A phenylalanine juts from a strand of the target, the protein component of ribonuclease P from Alphaproteobacteria, next to a helix bearing both nonpolar and basic side chains. A helical minibinder of 86 residues is modelled against this surface. All structures and binding outcomes here come from computer predictions of the complex, not from measurements.

Target sequence: MANALPSIKIRNDFINIAVKGKFSAQNGLILQAISNLNISKDIKTNKRIGITVTKKVGSAVVRNRCRRRLKAVANEIILYYGKDRADYVLIAKKETFKRKINLLKLDLKKALKELGFYKKFKN

Starting binder sequence: DDDDEEDGELLFIFAAALEEAYDQGINIEEVRSLVRRFAKRLSPGKREKFEARFERKVEKGPDVDELYENVMDIIDEFLEEEEEEE

Folding the sequences together gives this model.
Amino acid sequence: MANALPSIKIRNDFINIAVKGKFSAQNGLILQAISNLNISKDIKTNKRIGITVTKKVGSAVVRNRCRRRLKAVANEIILYYGKDRADYVLIAKKETFKRKINLLKLDLKKALKELGFYKKFKN
Amino acid sequence: DDDDEEDGELLFIFAAALEEAYDQGINIEEVRSLVRRFAKRLSPGKREKFEARFERKVEKGPDVDELYENVMDIIDEFLEEEEEEE
């Protein structure tokens, strides 16, 4: 079972990132990010993710699939490549439903780099 | 007018944030505050049209549910205009 990032659950945190955060729109998703220096540095996981899929994207079946795909992509990419002490929200687009999963991962990496939230990490 | 691309994505982001806030409980003043704060991120031309539409349709909304739906309808109208370009 892969590690899972904690979820953003508080209304004000979602609002804060929408109003003040940076965003990058890619073909398969939109990434919002904001630094959250209130998270303790000694917490094992100090990044949080949120997944938002509006009704505009499609039916409940479509939205649930998009949510699952974005959650998987975020837990893989942001866990390893996202800067610490930050909140991330991924927003589904209509393309999220069918876009190849590896392309969604590339979308997210590119978005992280564009926003300055990509860890410069070489091994 | 040449910032339409960013405005469409901003409108989509705002719809997502407002829907989440509404689902968690929000009052009329909070909706008005969010709408005003988010409109400031739109390009000047789109902001002016959006604010005018908001003041006309939701100025006197008697409850939060009606205000929310009216704001979402306005957002949908602007998003439909963005989709015309394919």
């Amino acid at each position: 079972m892969a590690n899972a990032l904690p979820s953003i659950k508080i209304r004000n945190d979602f609002i804060n990132i929408a109003v003040k955060g940076k965003f990058s729109a890619q073909n398969g998703l939109i990434l919002q990010a904001i630094s959250n220096l209130n998270i303790s540095k000694d917490i094992k996981t100090n990044k949080r993710i949120g997944i938002t899929v509006t009704k505009k994207v499609g039916s409940a079946v479509v939205r649930n699939r998009c949510r699952r795909r974005l959650k998987a992509v975020a837990n893989e990419i942001i866990l390893y490549y996202g800067k610490d002490r930050a909140d991330y929200v991924l927003i589904a687009k209509k393309e999220t439903f069918k876009r190849k999963i590896n392309l969604l991962k590339l979308d997210l990496k590119k978005a992280l780099k564009e926003l300055g939230f990509y860890k410069k990490f070489k091994n | 007018d040449d910032d339409d691309e960013e405005d469409g994505e901003l409108l989509f982001i705002f719809a997502a944030a407002l829907e989440e806030a509404y689902d968690q409980g929000i009052n009329i003043e909070e909706v008005r505050s969010l709408v005003r704060r988010f409109a400031k991120r739109l390009s000047p031309g789109k902001r002016e049209k959006f604010e005018a539409r908001f003041e006309r349709k939701v100025e006197k909304g008697p409850d939060v549910d009606e205000l929310y739906e009216n704001v979402m309808d306005i957002i949908d109208e602007f998003l439909e205009e963005e989709e015309e370009e394919e």

The binder's first helix runs across target F23, I91 and F14, its second lies beside target I15 and V19, and its fourth reaches target K56. Changes always refer to the binder. Each variant is compared with the working design, the best so far, which is initially the starting sequence.

## Positions 12 and 16

What does F12W+A16L do in the first helix? The predicted effect is negative. F12 originally rests against target K56 and I91, and A16 against target T52 and I91. The variant cannot be placed reliably on the target. Enlarging two residues a helical turn apart may crowd their shared surface.

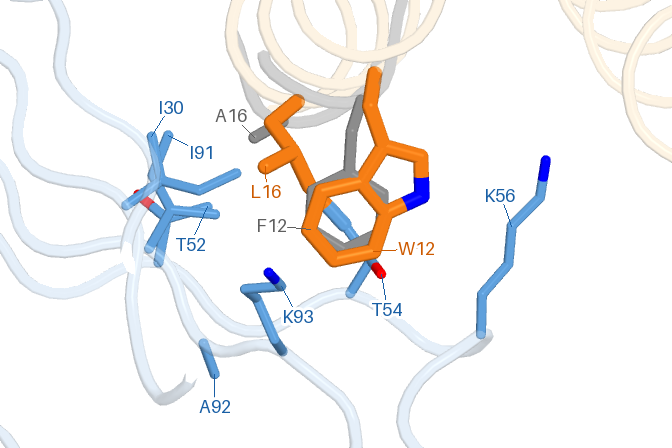
F12W+A16L near target T52, K56 and I91, with old side chains in gray, new ones in orange and target residues in blue. Only one of the repeated predictions is pictured each time, with dashes for its possible hydrogen bonds; the text goes by what most predictions agree on, which may be fewer bonds.

## Positions 10 and 13

How does L10V+I13M fare? Its predicted effect is negative, with no dependable binding arrangement. Both original residues touch target F23, and I13 also meets target A18, I30 and I91. The replacements are still nonpolar, so shape may matter: valine is shorter, and methionine is more flexible.

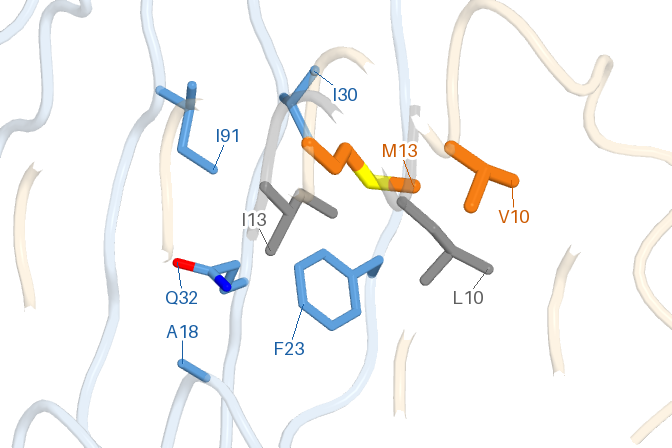
I13M+L10V with target A18, F23, I30 and I91.

## Positions 13, 16 and 24

What follows from I13Q+A16T+Q24G? The predicted effect is negative, and the binder's placement becomes uncertain. Glutamine puts a polar group where I13 meets a nonpolar patch, and threonine adds bulk near target T52. Glycine removes Q24's hydrogen bonds to the backbone of target K9 and R11 and may loosen the helix. Any of these could contribute.

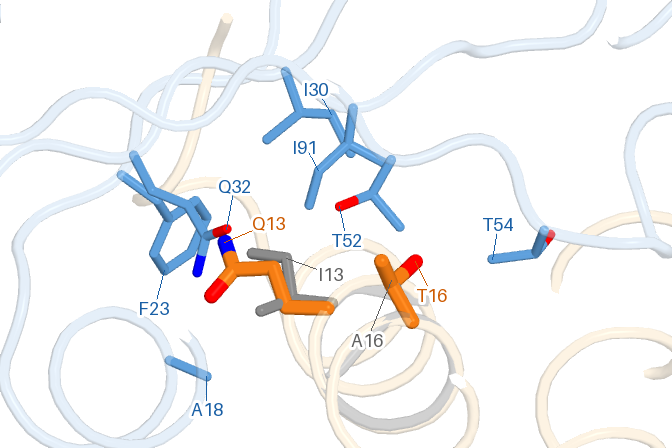
I13Q+A16T laid onto the earlier design's pose, near target F23, I30, T52 and I91.

## Positions 21, 30 and 34

What happens with A21P+E30R+L34R? The predicted effect is negative, and no trustworthy complex emerges. A21 and L34 originally touch target I15, while E30 forms a salt bridge with target R11. Proline tends to disrupt a helix, and the arginines bring positive charge toward an already basic surface.

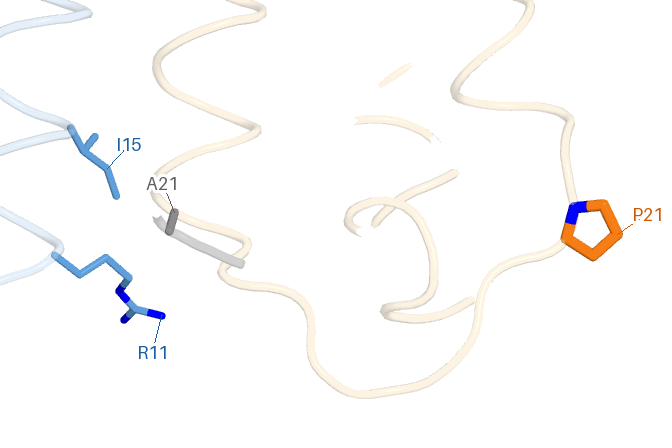
A21P laid onto the earlier design's pose, beside target R11 and I15.

## Positions 17, 20 and 24

How does the first helix take A17V+E20Q+Q24L? The predicted effect is positive, and all three changes enter the working design. V17 sits against target A18, which alanine only grazes. L24 gives up glutamine's hydrogen bonds but lies against target R11 and F14, while Q20 touches target F14 more lightly than glutamate does. Binder F12 and A16 also gain contact with target T54. Better nonpolar coverage of the target helix is a plausible cause, though no change is isolated.

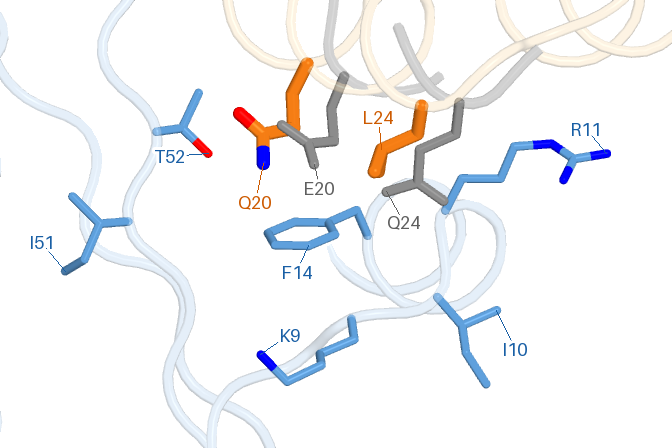
Q24L+E20Q with target K9, R11, F14, I51 and T52.

## Positions 13, 17 and 41

What comes of I13F+V17P+R41Y? The predicted effect is strongly negative, leaving no reliable pose. Phenylalanine may be too large for I13's place against target F23 and I30, and proline at V17 probably distorts the main binding helix. R41 only brushes the target in this working design, so its replacement is a less obvious cause.

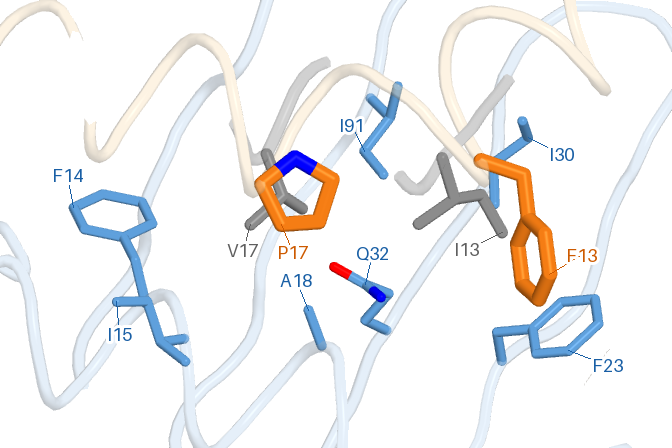
I13F+V17P laid onto the earlier design's pose, near target F14, A18, F23 and I30.

## Positions 21, 24 and 30

What does A21P+L24F+E30W bring? A negative predicted effect, with the binder's position unresolved. Proline again replaces the helix-friendly alanine beside target I15. A rigid ring replaces the leucine against target R11 and F14, and tryptophan cannot keep E30's salt bridge to target R11. Their separate costs are unknown.

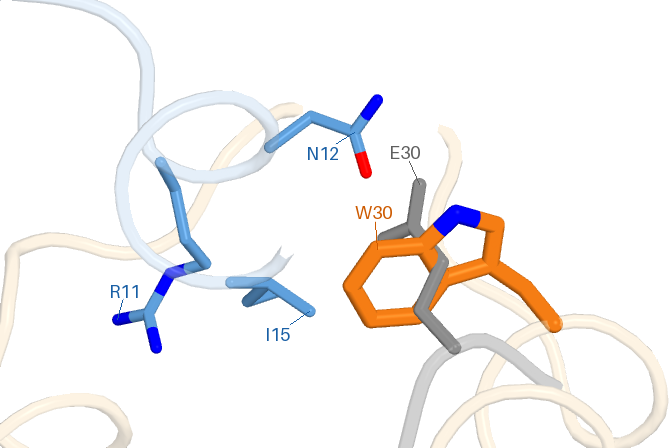
E30W beside target R11, N12 and I15.

## Positions 9 and 26

How does E9F+I26Q turn out? The predicted effect is strongly negative, and the model finds no convincing fit. E9 originally touches target A25, and I26, in the loop after the first helix, touches target I15. A bulky ring at one end and a lost nonpolar contact at the other could both hurt, but these modest contacts do not readily explain so large a drop.

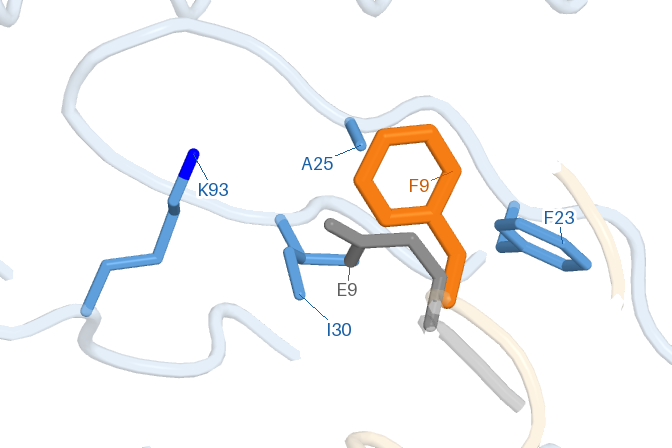
E9F near target F23, A25, I30 and K93.

## Positions 10, 21 and 41

What is the result of L10F+A21L+R41T? The predicted effect is about neutral, and the working design stays as it is. L21 reaches target F14 as well as I15, but F10 loses leucine's contact with target F23, and binder V17 leaves target A18. T41 makes no lasting contact, where arginine makes only slight ones. Gains and losses may cancel.

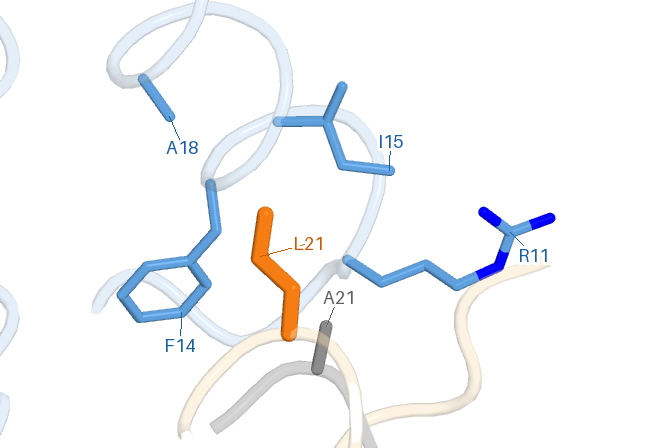
A21L with target R11, F14, I15 and A18.

## Positions 7 and 34

What does D7N+L34F do? The predicted effect is strongly positive, and both changes are kept. In the second helix, F34 retains leucine's contacts with target I15 and V19 and adds target A18, a nonpolar patch well suited to a broad ring. Binder V17 now meets target F14, and Q20 hydrogen-bonds to target T52 and the backbone of target I51. Position 7 has no stable contact before or after, so F34 is the likelier cause, though it is not tested alone.

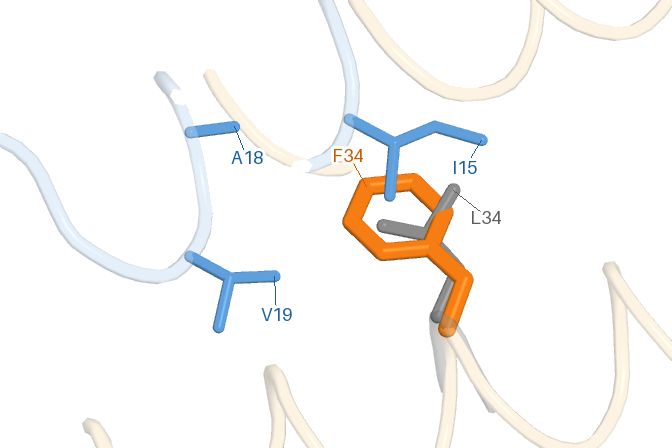
L34F with target I15, A18 and V19.

## Positions 25, 26 and 41

Where does G25A+I26L+R41M lead? To a strongly negative predicted effect. In the current working design, R41 hydrogen-bonds to the backbone of target A18, V19 and G21, at the end of the target helix. Methionine's side chain cannot do this. In the loop, A25 stays marginal, while L26 loses isoleucine's contact with target I15. Binder Q20's hydrogen bonds and F34's contact with target A18 also disappear, suggesting a wider shift in the fit.

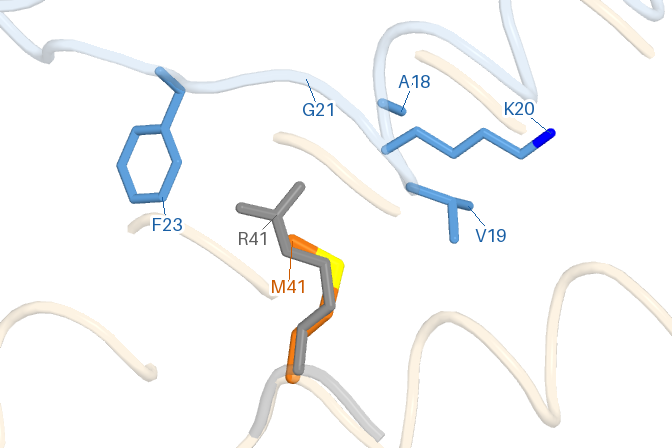
R41M near target A18, V19, K20 and G21.

## Positions 9, 24 and 30

How does E9D+L24F+E30Y perform? The predicted effect is strongly negative, with no credible docking. Aspartate shortens the side chain lying against target F23 and A25. As in A21P+L24F+E30W, aromatic rings replace both L24 and the acidic partner of target R11. The recurrence casts suspicion on this pair without separating its members.

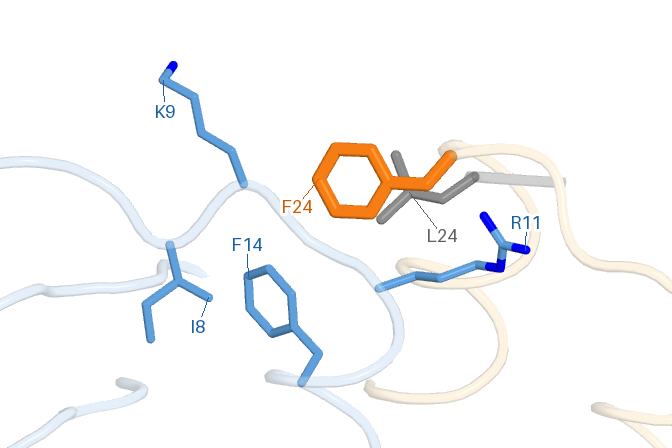
L24F near target K9, R11 and F14.

## Positions 10, 12 and 19

What happens under L10K+F12L+E19K? The predicted effect is strongly negative, and the complex is no longer well defined. L10 originally touches target F23, and F12 spans target I30, T54 and K56. E19 hydrogen-bonds to target T54 and the backbone of target K55. Leucine offers less surface than the ring, and a lysine at 19 may be repelled by the target's own lysines.

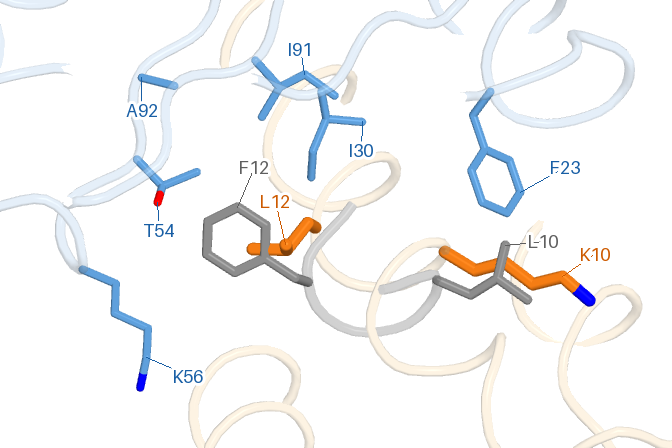
F12L+L10K with target F23, I30, T54 and K56.

## Positions 13, 17 and 27

What about I13L+V17T+N27Q? Here the predicted effect is negative. L13 keeps target F23 and I91 but trades target I30 for Q32. T17 still meets target F14 and A18, now bringing a hydroxyl to that nonpolar surface, while position 27 remains peripheral. Binder Q20 loses its hydrogen bond to target T52. Even similarly sized replacements seem able to disturb this central stretch.

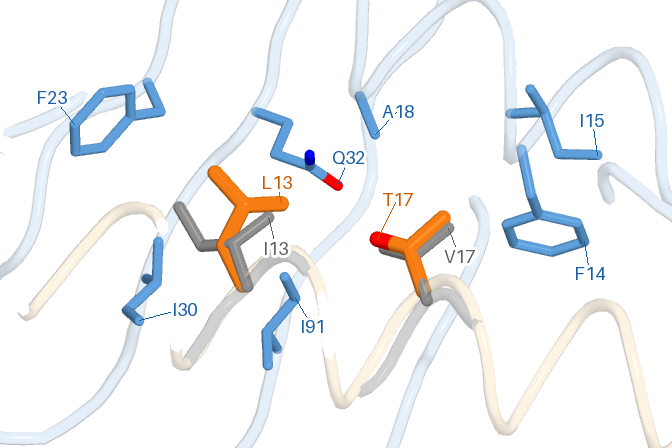
V17T+I13L with target F14, A18, F23, I30, Q32 and I91.

## Positions 8, 9 and 12

What does G8Y+E9T+F12Y produce? The predicted effect is positive, and the working design takes on all three changes. Y12 keeps phenylalanine's contacts with target I30, T54 and K56, adds target I91, and hydrogen-bonds to the backbone of target A92. T9 holds target F23 but lets go of A25, and position 8 has no persistent contact either way. Tyrosine's hydroxyl offers the clearest explanation, although replacing glycine could also steady the helix.

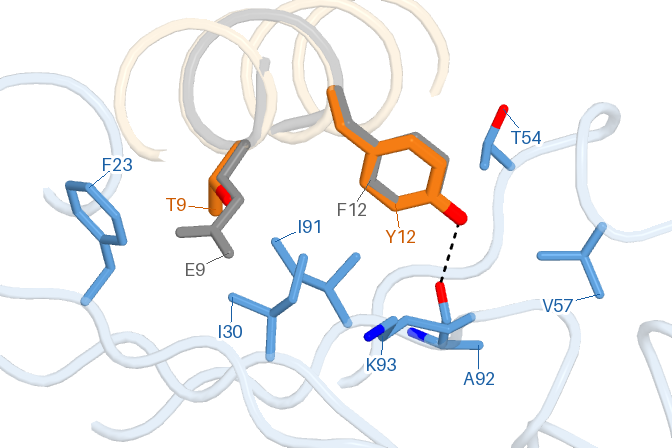
F12Y+E9T with target F23, I30, T54, I91 and A92.

## Positions 24 and 26

How does L24A+I26K fare? Its predicted effect is strongly negative. A24 still touches target R11 but no longer reaches F14. K26 loses isoleucine's light contact with target I15 and puts a positive charge near target R11. Binder A21 and G25 gain backbone hydrogen bonds to that arginine, which apparently do not make up for these changes.

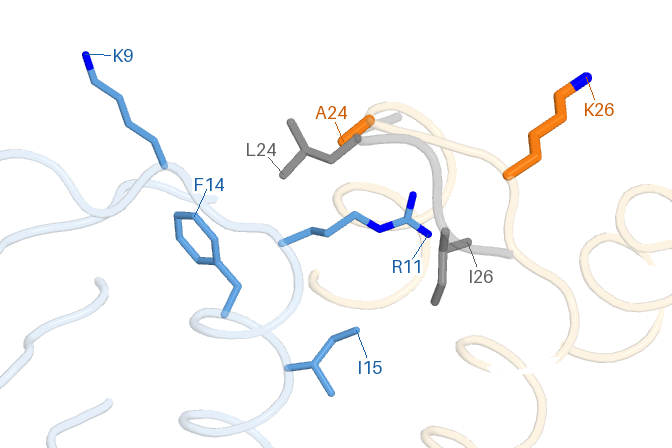
L24A+I26K with target R11, F14 and I15.

## Positions 6, 16 and 34

What results from E6D+A16T+F34Y? The predicted effect is negative. The shorter D6 only skims target F23, and Y34 loses phenylalanine's contact with target A18. T16 touches target T52 and I91 in addition to T54, yet binder Q20 loses its hydrogen bonds to target I51 and T52. The extra bulk at 16 may interfere with that neighbouring glutamine.

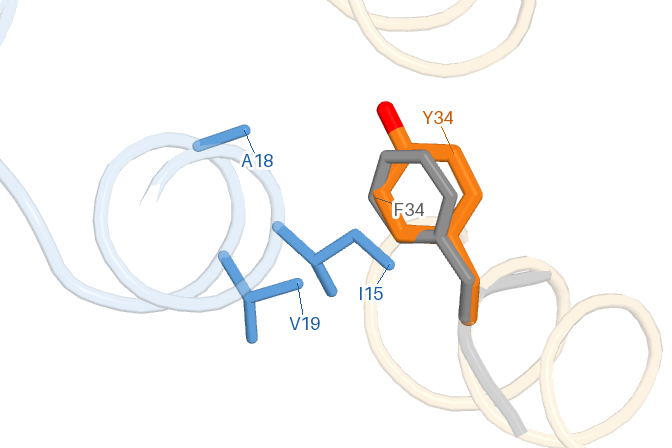
F34Y beside target I15, A18 and V19.

## Positions 6, 13 and 34

And E6F+I13A+F34Y? The predicted effect is strongly negative. F6 keeps the contact with target F23, and this time Y34 retains target I15, A18 and V19, although binder F38 loses target A18. A13 gives up target F23 and I30 and only grazes target Q32 and I91. A gap left by the missing isoleucine is the most plausible cause.

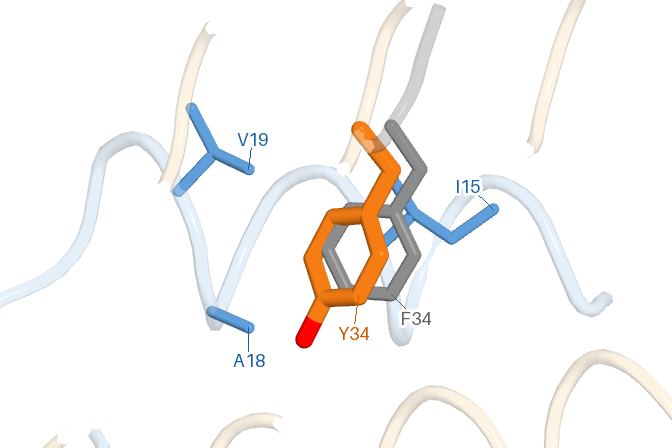
F34Y with target I15, A18 and V19.

## Positions 17, 20 and 24 revisited

What does V17A+Q20E+L24Q do, restoring three starting residues? The predicted effect is negative. A17 makes only faint contact with target F14 and A18, and E20 lacks glutamine's hydrogen bonds to target I51 and T52. Q24 regains hydrogen bonds to the backbone of target K9 and R11 but leaves target F14. The earlier trio of changes thus remains favored as a group.

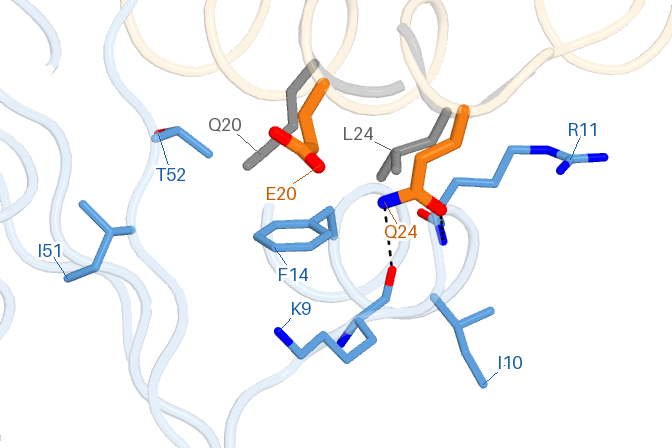
L24Q+Q20E with target K9, R11, F14, I51 and T52.

## What this target wants

The best design carries D7N+G8Y+E9T+F12Y+A17V+E20Q+Q24L+L34F. Its predicted binding is far better than that of the start, and its interface is modelled with confidence.

Final binder sequence: DDDDEENYTLLYIFAAVLEQAYDLGINIEEVRSFVRRFAKRLSPGKREKFEARFERKVEKGPDVDELYENVMDIIDEFLEEEEEEE

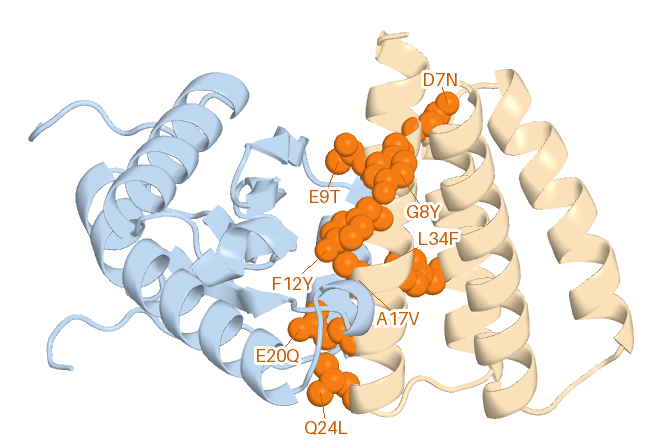
The whole final complex, with the target in pale blue, the binder in pale orange and side chains that differ from the start as orange spheres.

The predictions favor a closely fitted nonpolar face on the first helix: isoleucine at 13 against target F23, I30 and I91, a small alanine at 16, valine at 17 against target F14 and A18, and leucine at 24 against target R11 and F14. On the second helix, they favor phenylalanine at 34 over target I15, A18 and V19.

Around this core, the favored polar groups have specific partners. Binder Y12 bonds to the backbone of target A92, E19 to target T54 and K55, Q20 to target I51 and T52, and R41 to the backbone at the end of the target helix. Binder E30 and D76 pair with target R11 and K56, respectively.

The predictions disfavor variants with proline in the first helix, new positive charge near target arginines and lysines, larger residues at 16, aromatic rings at 24 and 30 together, or replacements for I13 or I26. Because every variant combines changes, these preferences are better supported for the combinations than for any single residue.